The binder in this case is a nanobody, a single antibody domain of 120 residues, and its target is an Agenet domain-containing protein from flowering plants (Mesangiospermae). Nothing was measured in a laboratory: the structures are models, and each effect was called from how favorable a prediction judged the modelled interface to be. Mutations were tried one after another, each on the best design so far. Residues are numbered sequentially along each chain, not by an antibody scheme.

Target sequence: MGFSRGDLVEVVSKEDGFLGSYYEAIVVCQPLKKDYIVQYKTLLKDDQSDPLTEFVTHSELRPVPPEIPVSRFNLNDQVDAFGNDGWWVGRITGKIGSRYFVYFECSGDECGYFISDLRVHQDWIDGKWVCSK

Starting binder sequence: QVQLVETGGGLVQAGGSLRLSCAASGNTSGIAIMGWFRQAPGKQRELVAAINNEGKTRYADSVKGRFTISRDNTKGSVYLQMNSLKPEDTAVYYCAAWFIRNVEDSEIYWGRGTQVTVSS

Structure prediction before any mutation:
Amino acid sequence: MGFSRGDLVEVVSKEDGFLGSYYEAIVVCQPLKKDYIVQYKTLLKDDQSDPLTEFVTHSELRPVPPEIPVSRFNLNDQVDAFGNDGWWVGRITGKIGSRYFVYFECSGDECGYFISDLRVHQDWIDGKWVCSK
Amino acid sequence: QVQLVETGGGLVQAGGSLRLSCAASGNTSGIAIMGWFRQAPGKQRELVAAINNEGKTRYADSVKGRFTISRDNTKGSVYLQMNSLKPEDTAVYYCAAWFIRNVEDSEIYWGRGTQVTVSS
């Protein structure tokens, strides 16, 4: 099943430097069967005048994942952390006070996040949401 | 209203090069994305290359490393440099431009196409 004009989606980047990230966007149109134009919700053009618009393929899009409410995360849980206008895949390495620390394998960085900036990581595989093991 | 006119097509031997040009006229200031598509006889139209007004490019796998798209935002023009041409590249090449104000106010414009024929 494809995406339609107005759908809220996440762009799943395959580019170096953006591996493991998800950015929210809205489908503008579908020029061909497997091709879409999206406008990002928060990413802006370089001059910051308007939201960024991009040509993407069906394989670079997924729906917005369902919310999975949790009261806490445990060591080694796979999470998405919100930063720089997008969600970044990482793993819980600890907690100090109200902050969870998340390690990002792609960059080697470790940063602290409040639970409100974290979500359970999910993969979109063959039209189904799959939680990490 | 946007009108697109392609030029630069023709007959070329395999291994040769061509440069396609597409000139946009009319109200071009709202064009967010321009691109090139192609359609061979009996086949569906397919993306060749696209470029947004920030210069980010996208290519079909079959043309990566051989074709280069570029854009002149001030003229509303887009270009396709086609190198190392193969007979499989034979098609009518269409320019496309997306006018996008927002999700509900968008329109696509197509050119009439220019024939590219690559002989073996």
């Amino acid at each position: 099943m494809g995406f339609s004009r107005g759908d809220l989606v996440e762009v799943v980047s395959k580019e170096d430097g953006f591996l493991g990230s998800y950015y929210e966007a809205i489908v503008v149109c579908q020029p061909l069967k497997k091709d879409y134009i999206v406008q990002y919700k928060t990413l802006l053009k370089d001059d910051q005048s308007d939201p960024l618009t991009e040509f993407v393929t069906h394989s670079e899009l997924r729906p917005v994942p369902p919310e999975i409410p949790v009261s806490r995360f445990n060591l080694n849980d796979q999470v998405d952390a919100f930063g720089n206008d997008g969600w970044w895949v990482g793993r819980i390495t600890g907690k100090i006070g109200s902050r969870y620390f998340v390690y990002f394998e792609c960059s080697g960085d470790e940063c602290g996040y409040f639970i409100s900036d974290l979500r359970v990581h999910q993969d979109w595989i063959d039209g189904k949401w799959v939680c990490s093991k | 209203q946007v009108q697109l006119v392609e030029t630069g097509g023709g007959l070329v031997q395999a291994g040769g090069s061509l440069r396609l040009s597409c000139a946009a006229s009319g109200n071009t200031s709202g064009i967010a994305i321009m691109g090139w598509f192609r359609q061979a006889p009996g086949k569906q139209r397919e993306l060749v290359a696209a470029i947004n007004n920030e210069g980010k490019t996208r290519y079909a796998d079959s043309v990566k490393g051989r074709f280069t798209i570029s854009r002149d935002n001030t003229k509303g023009s887009v270009y396709l440099q086609m190198n190392s041409l193969k007979p499989e590249d034979t098609a009518v090449y269409y320019c496309a431009a997306w006018f996008i104000r927002n999700v509900e106010d968008s329109e696509i414009y197509w050119g009439r196409g220019t024939q590219v024929t690559v002989s073996s």

In the starting model, all three binding loops and part of the framework met the target. From the first loop, Ala32 lay against the target's Thr53, and Ile33 against its Ile37, Thr53 and Glu54. The binder's framework residues Phe37 and Leu47 covered the target's Phe55, a central greasy feature of the site. In the second loop, the binder's Asn52 side chain hydrogen-bonded to the backbone of Thr53, Lys56 formed salt bridges with Glu15 and Glu54 of the target, and Arg58 paired with Glu60 while also engaging Phe55. The binder's Glu54 bonded to the backbone of the target's Asp46, yet sat near the like charges of Asp46 and Asp47. In the third loop, Trp98 rested on the target's Pro31, Ile37 and Phe55, Ile100 on Val28, and Val103 on Ile26, with a backbone hydrogen bond from Val103 to Arg5.

The first mutant carried aspartate 105 to glutamate in the binder, which was predicted to leave affinity for the target intact. Asp105, in the third loop, had only grazed the target's Arg5, and Glu105 made no lasting contact. Both side chains are acidic, and so marginal a contact probably had little to lose. The best design so far stayed as it was.

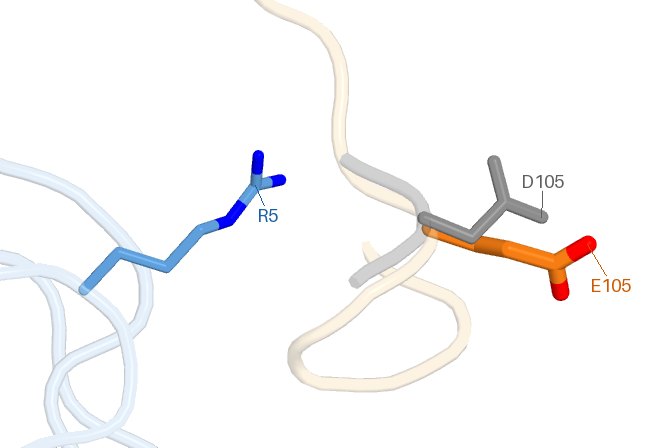
Aspartate 105 to glutamate in the binder, with the old side chain in gray, the new one in orange and the target's Arg5 in blue. In every panel, a dashed line is a polar contact in that particular model; the description keeps to bonds found in a majority of the models.

With asparagine 53 to aspartate, the predicted association of the binder with the target seemed to improve. Asn53, in the second loop, had made only marginal contact with the target's Lys45; Asp53 formed a salt bridge with it. An acid facing a lysine is a natural charge match, which likely accounts for the gain. Asp53 was carried forward.

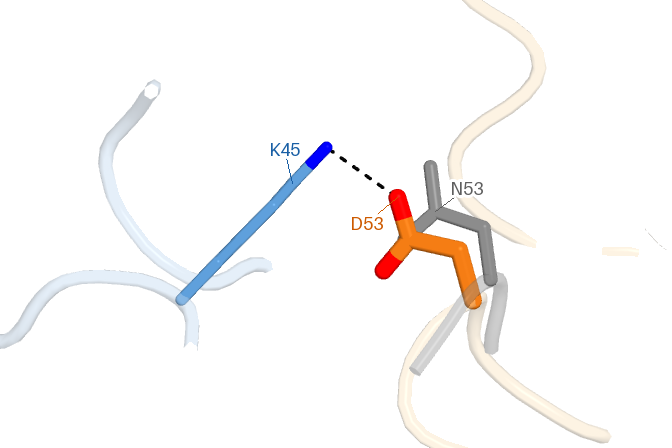
Asparagine 53 to aspartate in the binder, beside the target's Lys45.

After tryptophan 98 to phenylalanine, the binder was predicted to hold on to the target more tightly than the best design so far. Phe98 kept the third loop's contacts with the target's Pro31 and Ile37 but gave up Phe55, while the binder's Ile108 came to rest on Cys29 and Pro31. Perhaps the smaller ring kept the greasy contact that mattered and left room for Ile108. Phe98 joined Asp53 in the best design so far.

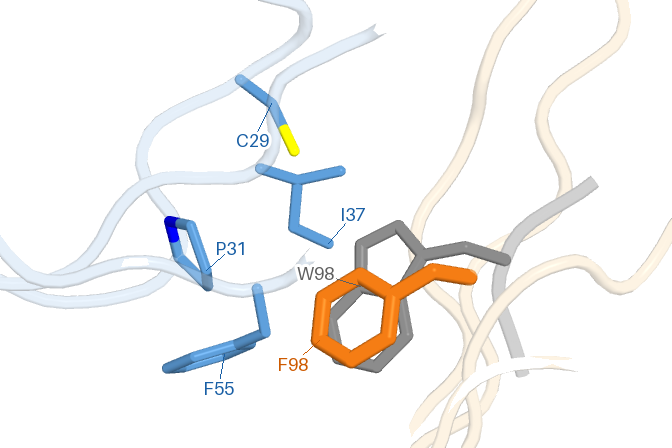
Tryptophan 98 to phenylalanine in the binder, with Cys29, Pro31, Ile37 and Phe55 of the target.

Arginine 58 to asparagine in the binder was expected to lower affinity for the target. Asn58 kept the hydrogen bond to the backbone of the target's Phe55 and the contact with its ring, but the salt bridge to Glu60 was gone. Asparagine has no charge to offer that acid, the likeliest reason for the loss. Arg58 was retained.

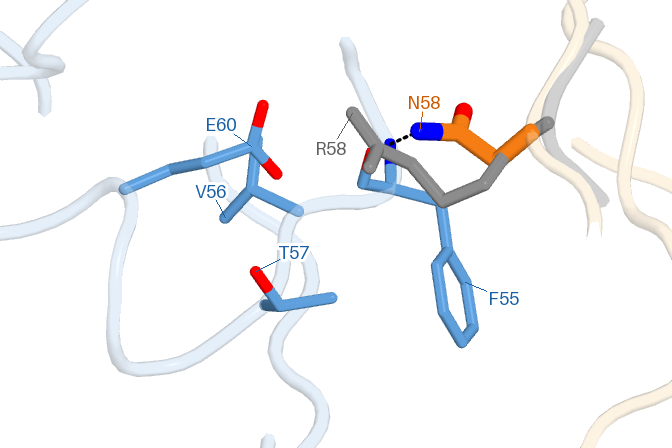
Arginine 58 to asparagine in the binder, with Phe55, Val56, Thr57 and Glu60 of the target.

The next mutant combined three mutations in the second loop: alanine 50 to methionine, glutamate 54 to asparagine and lysine 56 to asparagine. With them, the predicted association seemed to deteriorate. Met50 still touched the target's Phe55, and Asn54 still bonded to the backbone of Asp46, now without the like-charge clash. Asn56, however, lost both salt bridges, to the target's Glu15 and Glu54, and the binder's Ile33 lost Phe55. The missing positive charge at 56 may have weighed most, but the mutations were not separated. None was kept.

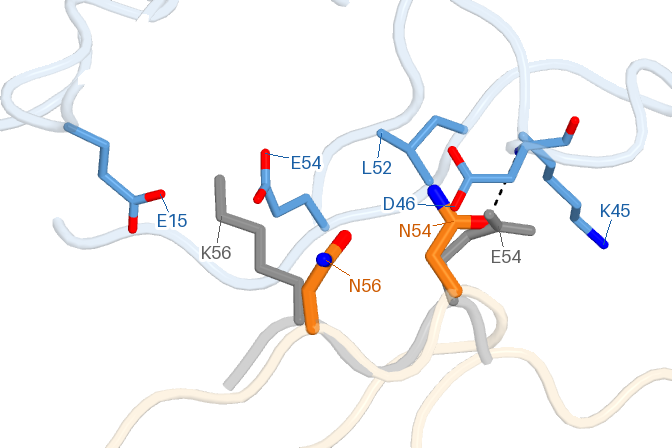
Glutamate 54 to asparagine and lysine 56 to asparagine in the binder, with Glu15, Lys45, Asp46, Leu52 and Glu54 of the target.

After arginine 101 to lysine, the binder was predicted to hold on to the target about as tightly as the best design so far. Arg101, in the third loop, had made only a fleeting contact with the target's Gln39, and Lys101 made none that lasted. A side chain so little engaged could probably change without much consequence. The arginine stayed.

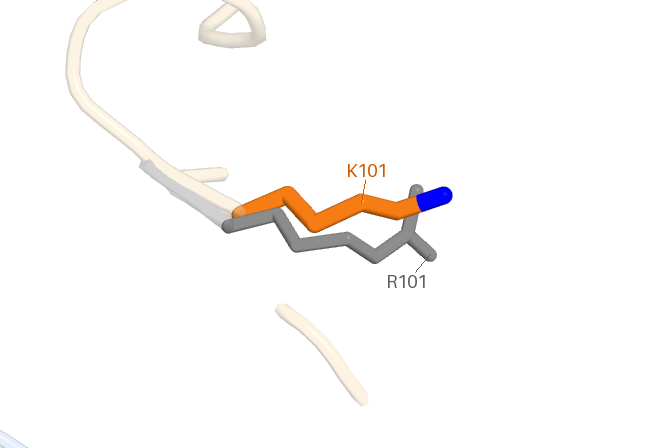
Arginine 101 to lysine in the binder, where no target residue is close enough to be drawn.

Isoleucine 100 to glutamate in the binder was expected to lower affinity for the target. Ile100 had rested on the target's Val28; Glu100 instead hydrogen-bonded to Gln39. The binder's Ser106 gained a backbone hydrogen bond to Arg5, while its Glu54 lost contact with Leu52. An acid is a poor partner for valine, and the new polar contacts apparently did not make up for that. Ile100 was kept.

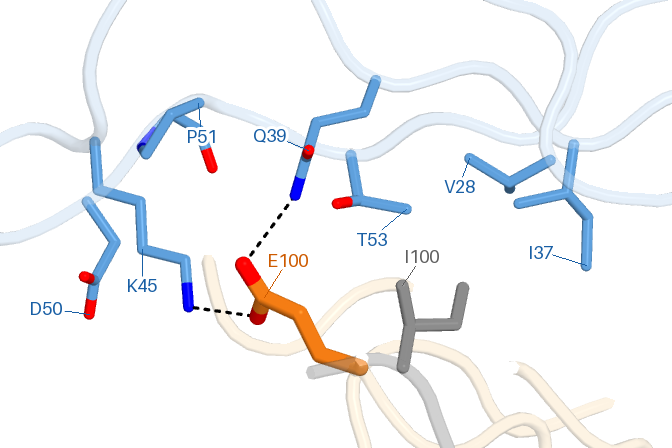
Isoleucine 100 to glutamate in the binder, with Val28, Ile37, Gln39, Lys45, Asp50, Pro51 and Thr53 of the target.

Another mutant joined isoleucine 33 to tyrosine, aspartate 53 to glutamate and valine 103 to arginine. With these, the predicted association seemed to deteriorate. Tyr33 kept all of isoleucine's contacts and added a hydrogen bond to the backbone of the target's Phe55, and Glu53 kept the salt bridge to Lys45. Arg103 still touched Ile26 but lost the backbone bond to Arg5, and the binder's Asn52 lost its bond to the backbone of Thr53. A second positive charge near the target's Arg5 may have been unwelcome, though the blame cannot be assigned to one mutation. The best design so far was unchanged.

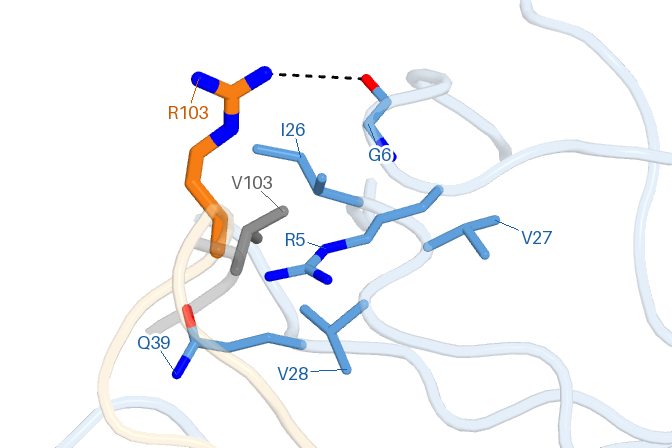
Valine 103 to arginine in the binder, with Arg5, Gly6, Ile26, Val27, Val28 and Gln39 of the target.

After asparagine 102 to aspartate, the binder was predicted to hold on to the target about as tightly as the best design so far. Both side chains merely brushed the target's Gln39. With so slight a contact before and after, the added charge probably had little to act on. Asn102 remained.

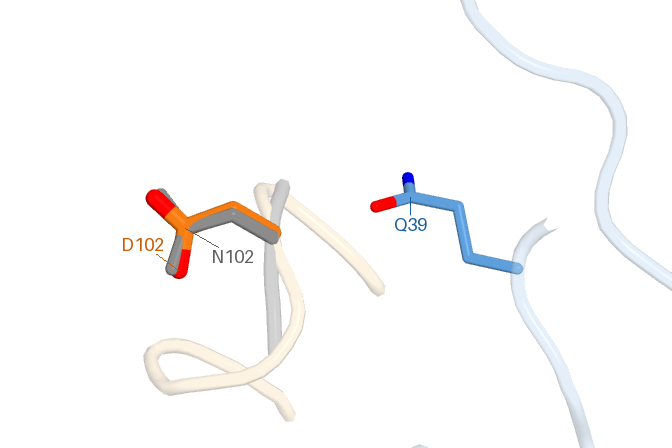
Asparagine 102 to aspartate in the binder, near the target's Gln39.

Glutamate 54 to alanine, arginine 58 to lysine and serine 106 to asparagine, made together in the binder, were expected to leave affinity for the target intact. Ala54 shed the like-charge clash along with most of its contact. Lys58 kept the salt bridge to the target's Glu60 but not the contacts with Phe55. Asn106 exchanged serine's hydrogen bond to Arg5 for contact with Val28, and the binder's Lys56 lost Glu15. Gains and losses may have balanced, but the contacts do not settle it. All three mutations were set aside.

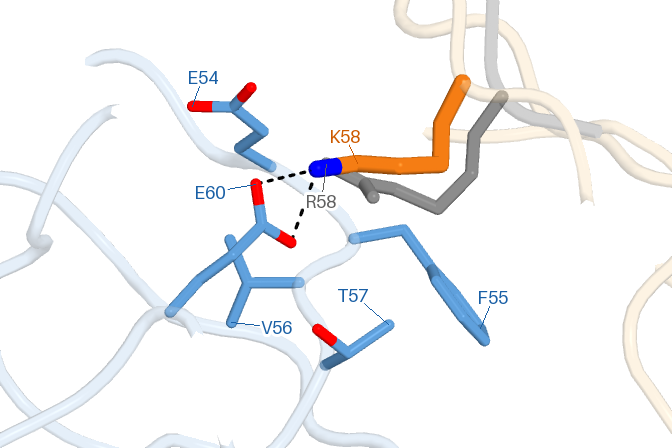
Arginine 58 to lysine in the binder, with Glu54, Phe55, Val56, Thr57 and Glu60 of the target.

Next came alanine 32 to glycine, asparagine 52 to aspartate and lysine 56 to glutamate. With this trio, the predicted association seemed to deteriorate severely. Gly32 no longer reached the target's Thr53, Asp52 lost the hydrogen bond to that residue's backbone, and Glu56 formed neither of lysine's salt bridges. Reversing the charge at 56, opposite the target's Glu15 and Glu54, is a plausible cause, but the three losses came together. The best design so far stood.

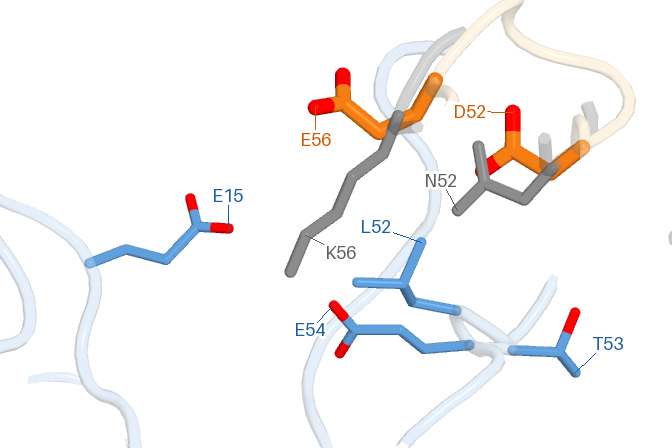
Asparagine 52 to aspartate and lysine 56 to glutamate in the binder, with Glu15, Leu52, Thr53 and Glu54 of the target.

After arginine 58 to methionine, the binder was predicted to hold on to the target far more loosely than the best design so far. Met58 settled among the target's Pro31, Leu32, Asp35 and Phe55, and the binder's Leu47 gained Pro31 and Leu32. In exchange, the salt bridge to Glu60 vanished, and the binder's Phe37 lost both Leu32 and Phe55. Greasy contact apparently could not replace the positive charge. Arg58 again stayed.

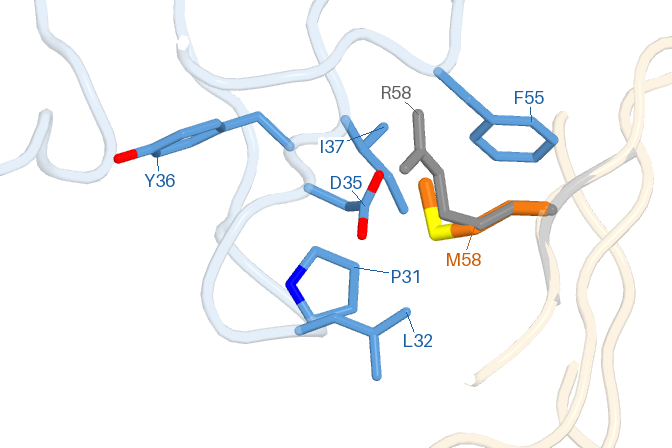
Arginine 58 to methionine in the binder, the old binder laid onto the new pose, with Pro31, Leu32, Asp35, Tyr36, Ile37 and Phe55 of the target.

Glutamate 54 to valine, lysine 56 to arginine and arginine 58 to lysine in the binder were together expected to raise affinity for the target. Val54 still touched the target's Lys45, without an acid beside Asp46 and Asp47. Arg56 kept the salt bridge to Glu54 and gained Leu52, though it lost Glu15; Lys58 kept both Glu60 and Phe55. Relief of the like charge may have contributed, but it had also occurred in the asparagine and alanine mutants without a gain, so it cannot be the whole story. All three mutations were carried forward.

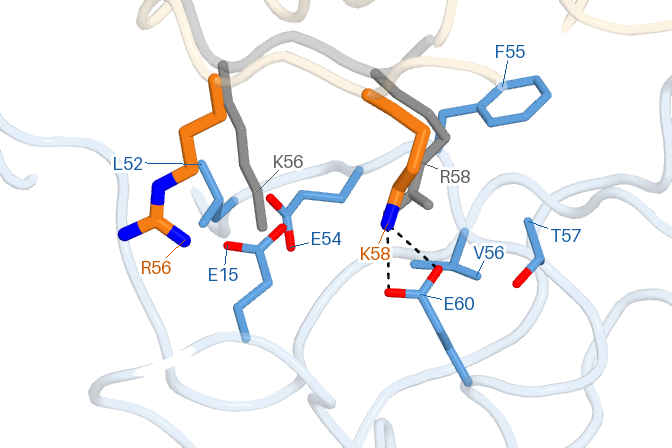
Lysine 56 to arginine and arginine 58 to lysine in the binder, with Glu15, Leu52, Glu54, Phe55, Val56, Thr57 and Glu60 of the target.

With asparagine 102 to threonine, the predicted association of the binder with the target seemed to hold. Neither side chain made lasting contact in this background, and the binder's Ile100 picked up the target's Thr53. Position 102 probably lies too far from the target's surface for this exchange to matter. Asn102 was kept.

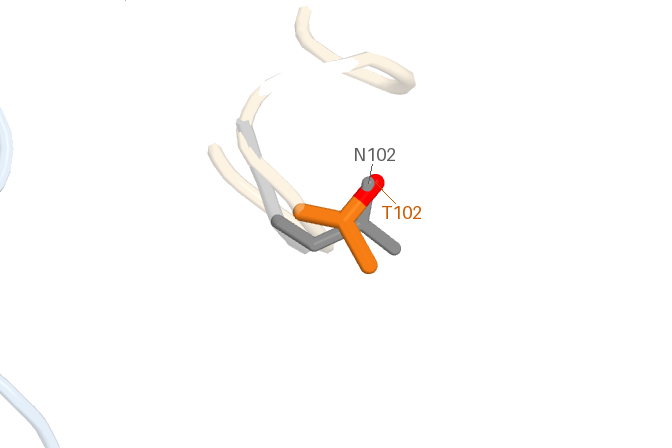
Asparagine 102 to threonine in the binder, where no target residue is close enough to be drawn.

The following mutant carried lysine 58 to arginine, isoleucine 100 to phenylalanine and serine 106 to isoleucine. After these, the binder was predicted to hold on to the target far more loosely than the best design so far. Arg58 kept Glu60 but lost Phe55. Phe100 touched the target's Val28 and Thr53, and Ile106 reached Val28, Cys29 and Ile37 but gave up serine's hydrogen bond to Arg5. Contacts from the binder's Ala32, Val103 and Ile108 also disappeared. The added bulk in the third loop may have disturbed its fit, though no single mutation can be blamed. None was adopted.

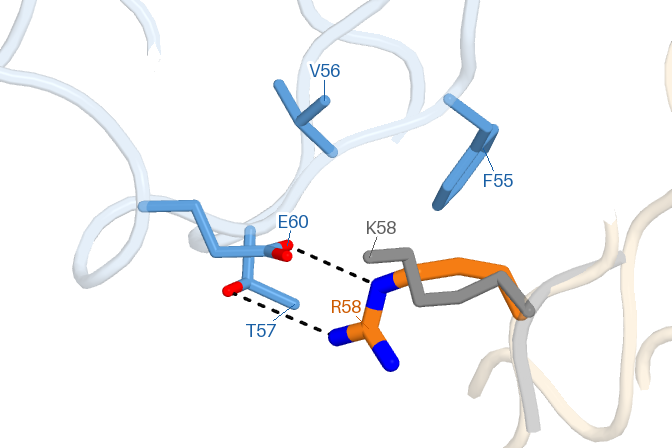
Lysine 58 to arginine in the binder, with Phe55, Val56, Thr57 and Glu60 of the target.

Lysine 58 to arginine, phenylalanine 98 to aspartate and isoleucine 108 to leucine in the binder were together expected to lower affinity for the target. Arg58 kept lysine's contacts and added a hydrogen bond to the backbone of the target's Phe55, and Leu108 still lay against Cys29 and Pro31. Asp98 kept Ile37 but lost Pro31. A charged side chain suits that greasy patch poorly, so Asp98 is the likeliest culprit, though it was not tested alone. The best design so far was retained.

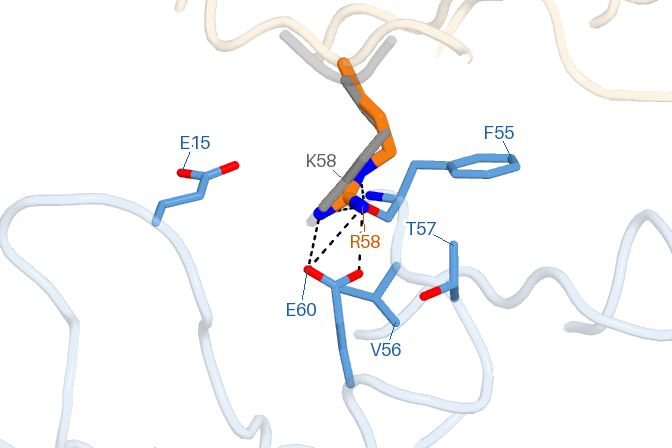
Lysine 58 to arginine in the binder, with Glu15, Phe55, Val56, Thr57 and Glu60 of the target.

Then glycine 30 to tyrosine, arginine 101 to proline and isoleucine 108 to serine were combined. With them, the predicted association seemed to improve. Neither Tyr30 nor Pro101 made lasting contact with the target, and Ser108 gave up most of isoleucine's hold on Cys29 and Pro31. The one gain was a backbone hydrogen bond from the binder's Ser106 to Arg5. These contacts do not clearly explain the improvement, nor show which mutation brought it. All three were carried forward.

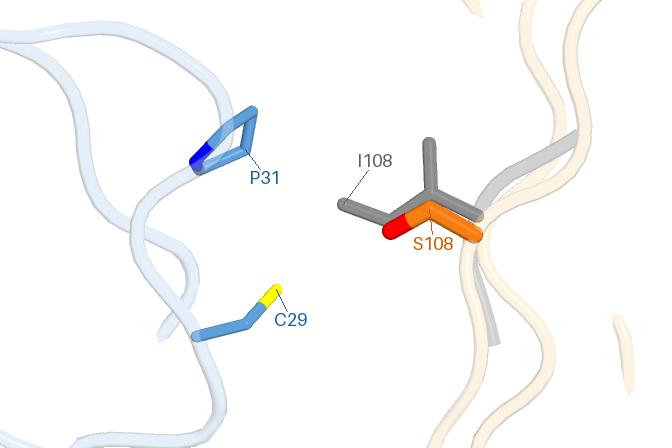
Isoleucine 108 to serine in the binder, with Cys29 and Pro31 of the target.

After asparagine 52 to lysine, glutamate 104 to tyrosine and aspartate 105 to tyrosine, the binder was predicted to hold on to the target far more loosely than the best design so far. Lys52 kept the hydrogen bond to the backbone of the target's Thr53, but Tyr104 lost glutamate's backbone bond to Arg5, and Tyr105 only skimmed that residue. Elsewhere the binder's Val54 lost Lys45, Arg56 lost Leu52 and Val103 lost Val28. Two bulky rings may have unsettled the third loop, but the mutations were not separated. None was kept.

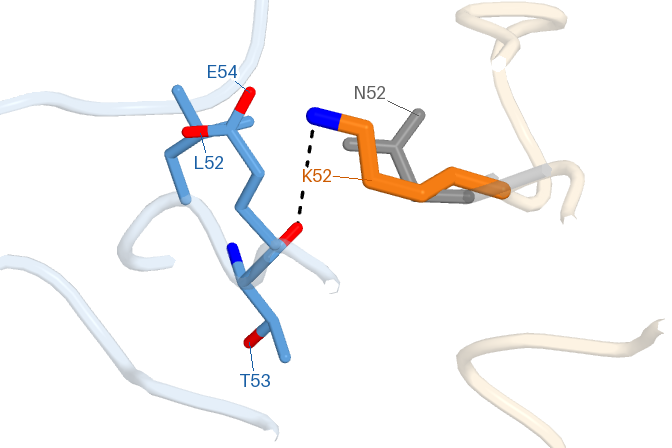
Asparagine 52 to lysine in the binder, with Leu52, Thr53 and Glu54 of the target.

The best design overall was therefore the one carrying Tyr30, Asp53, Val54, Arg56, Lys58, Phe98, Pro101 and Ser108, predicted to bind far better than the starting nanobody.

Final binder sequence: QVQLVETGGGLVQAGGSLRLSCAASGNTSYIAIMGWFRQAPGKQRELVAAINDVGRTKYADSVKGRFTISRDNTKGSVYLQMNSLKPEDTAVYYCAAFFIPNVEDSESYWGRGTQVTVSS

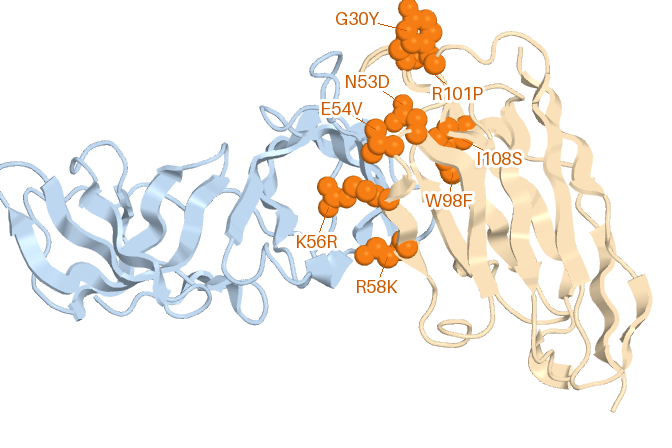
The whole final complex, with the target in pale blue, the binder in pale orange and the side chains that differ from the start as orange spheres.

For this target, the predictions favor a binder that matches charge at the rim and stays greasy at the center. The clearest evidence comes from mutations tested alone. Position 53 wants an acid to meet the target's Lys45. Position 58 wants a positive charge for Glu60: asparagine and methionine both cost affinity in the models, whereas lysine served well in combination. Position 98 favors phenylalanine over tryptophan against Pro31 and Ile37, and position 100 favors isoleucine over glutamate beside Val28.

Other lessons are less certain, because the mutations came in groups. A positive charge at 56 seems to suit the target's Glu54, and both mutants that removed it fared worse. At 54, valine appeared in a better design, while an acid there sits close to Asp46 and Asp47. Ala32, Ile33, Asn52 and the framework's Phe37 and Leu47 supply contacts with Thr53 and Phe55 that seem worth preserving, as do the third loop's hydrogen bonds to Arg5. Positions 101, 102 and 105 tolerated modest single changes. The predictions advise against an acid in the greasy patch at 98 or 100, against losing the positive charge at 58, and, more tentatively, against adding bulk to the third loop.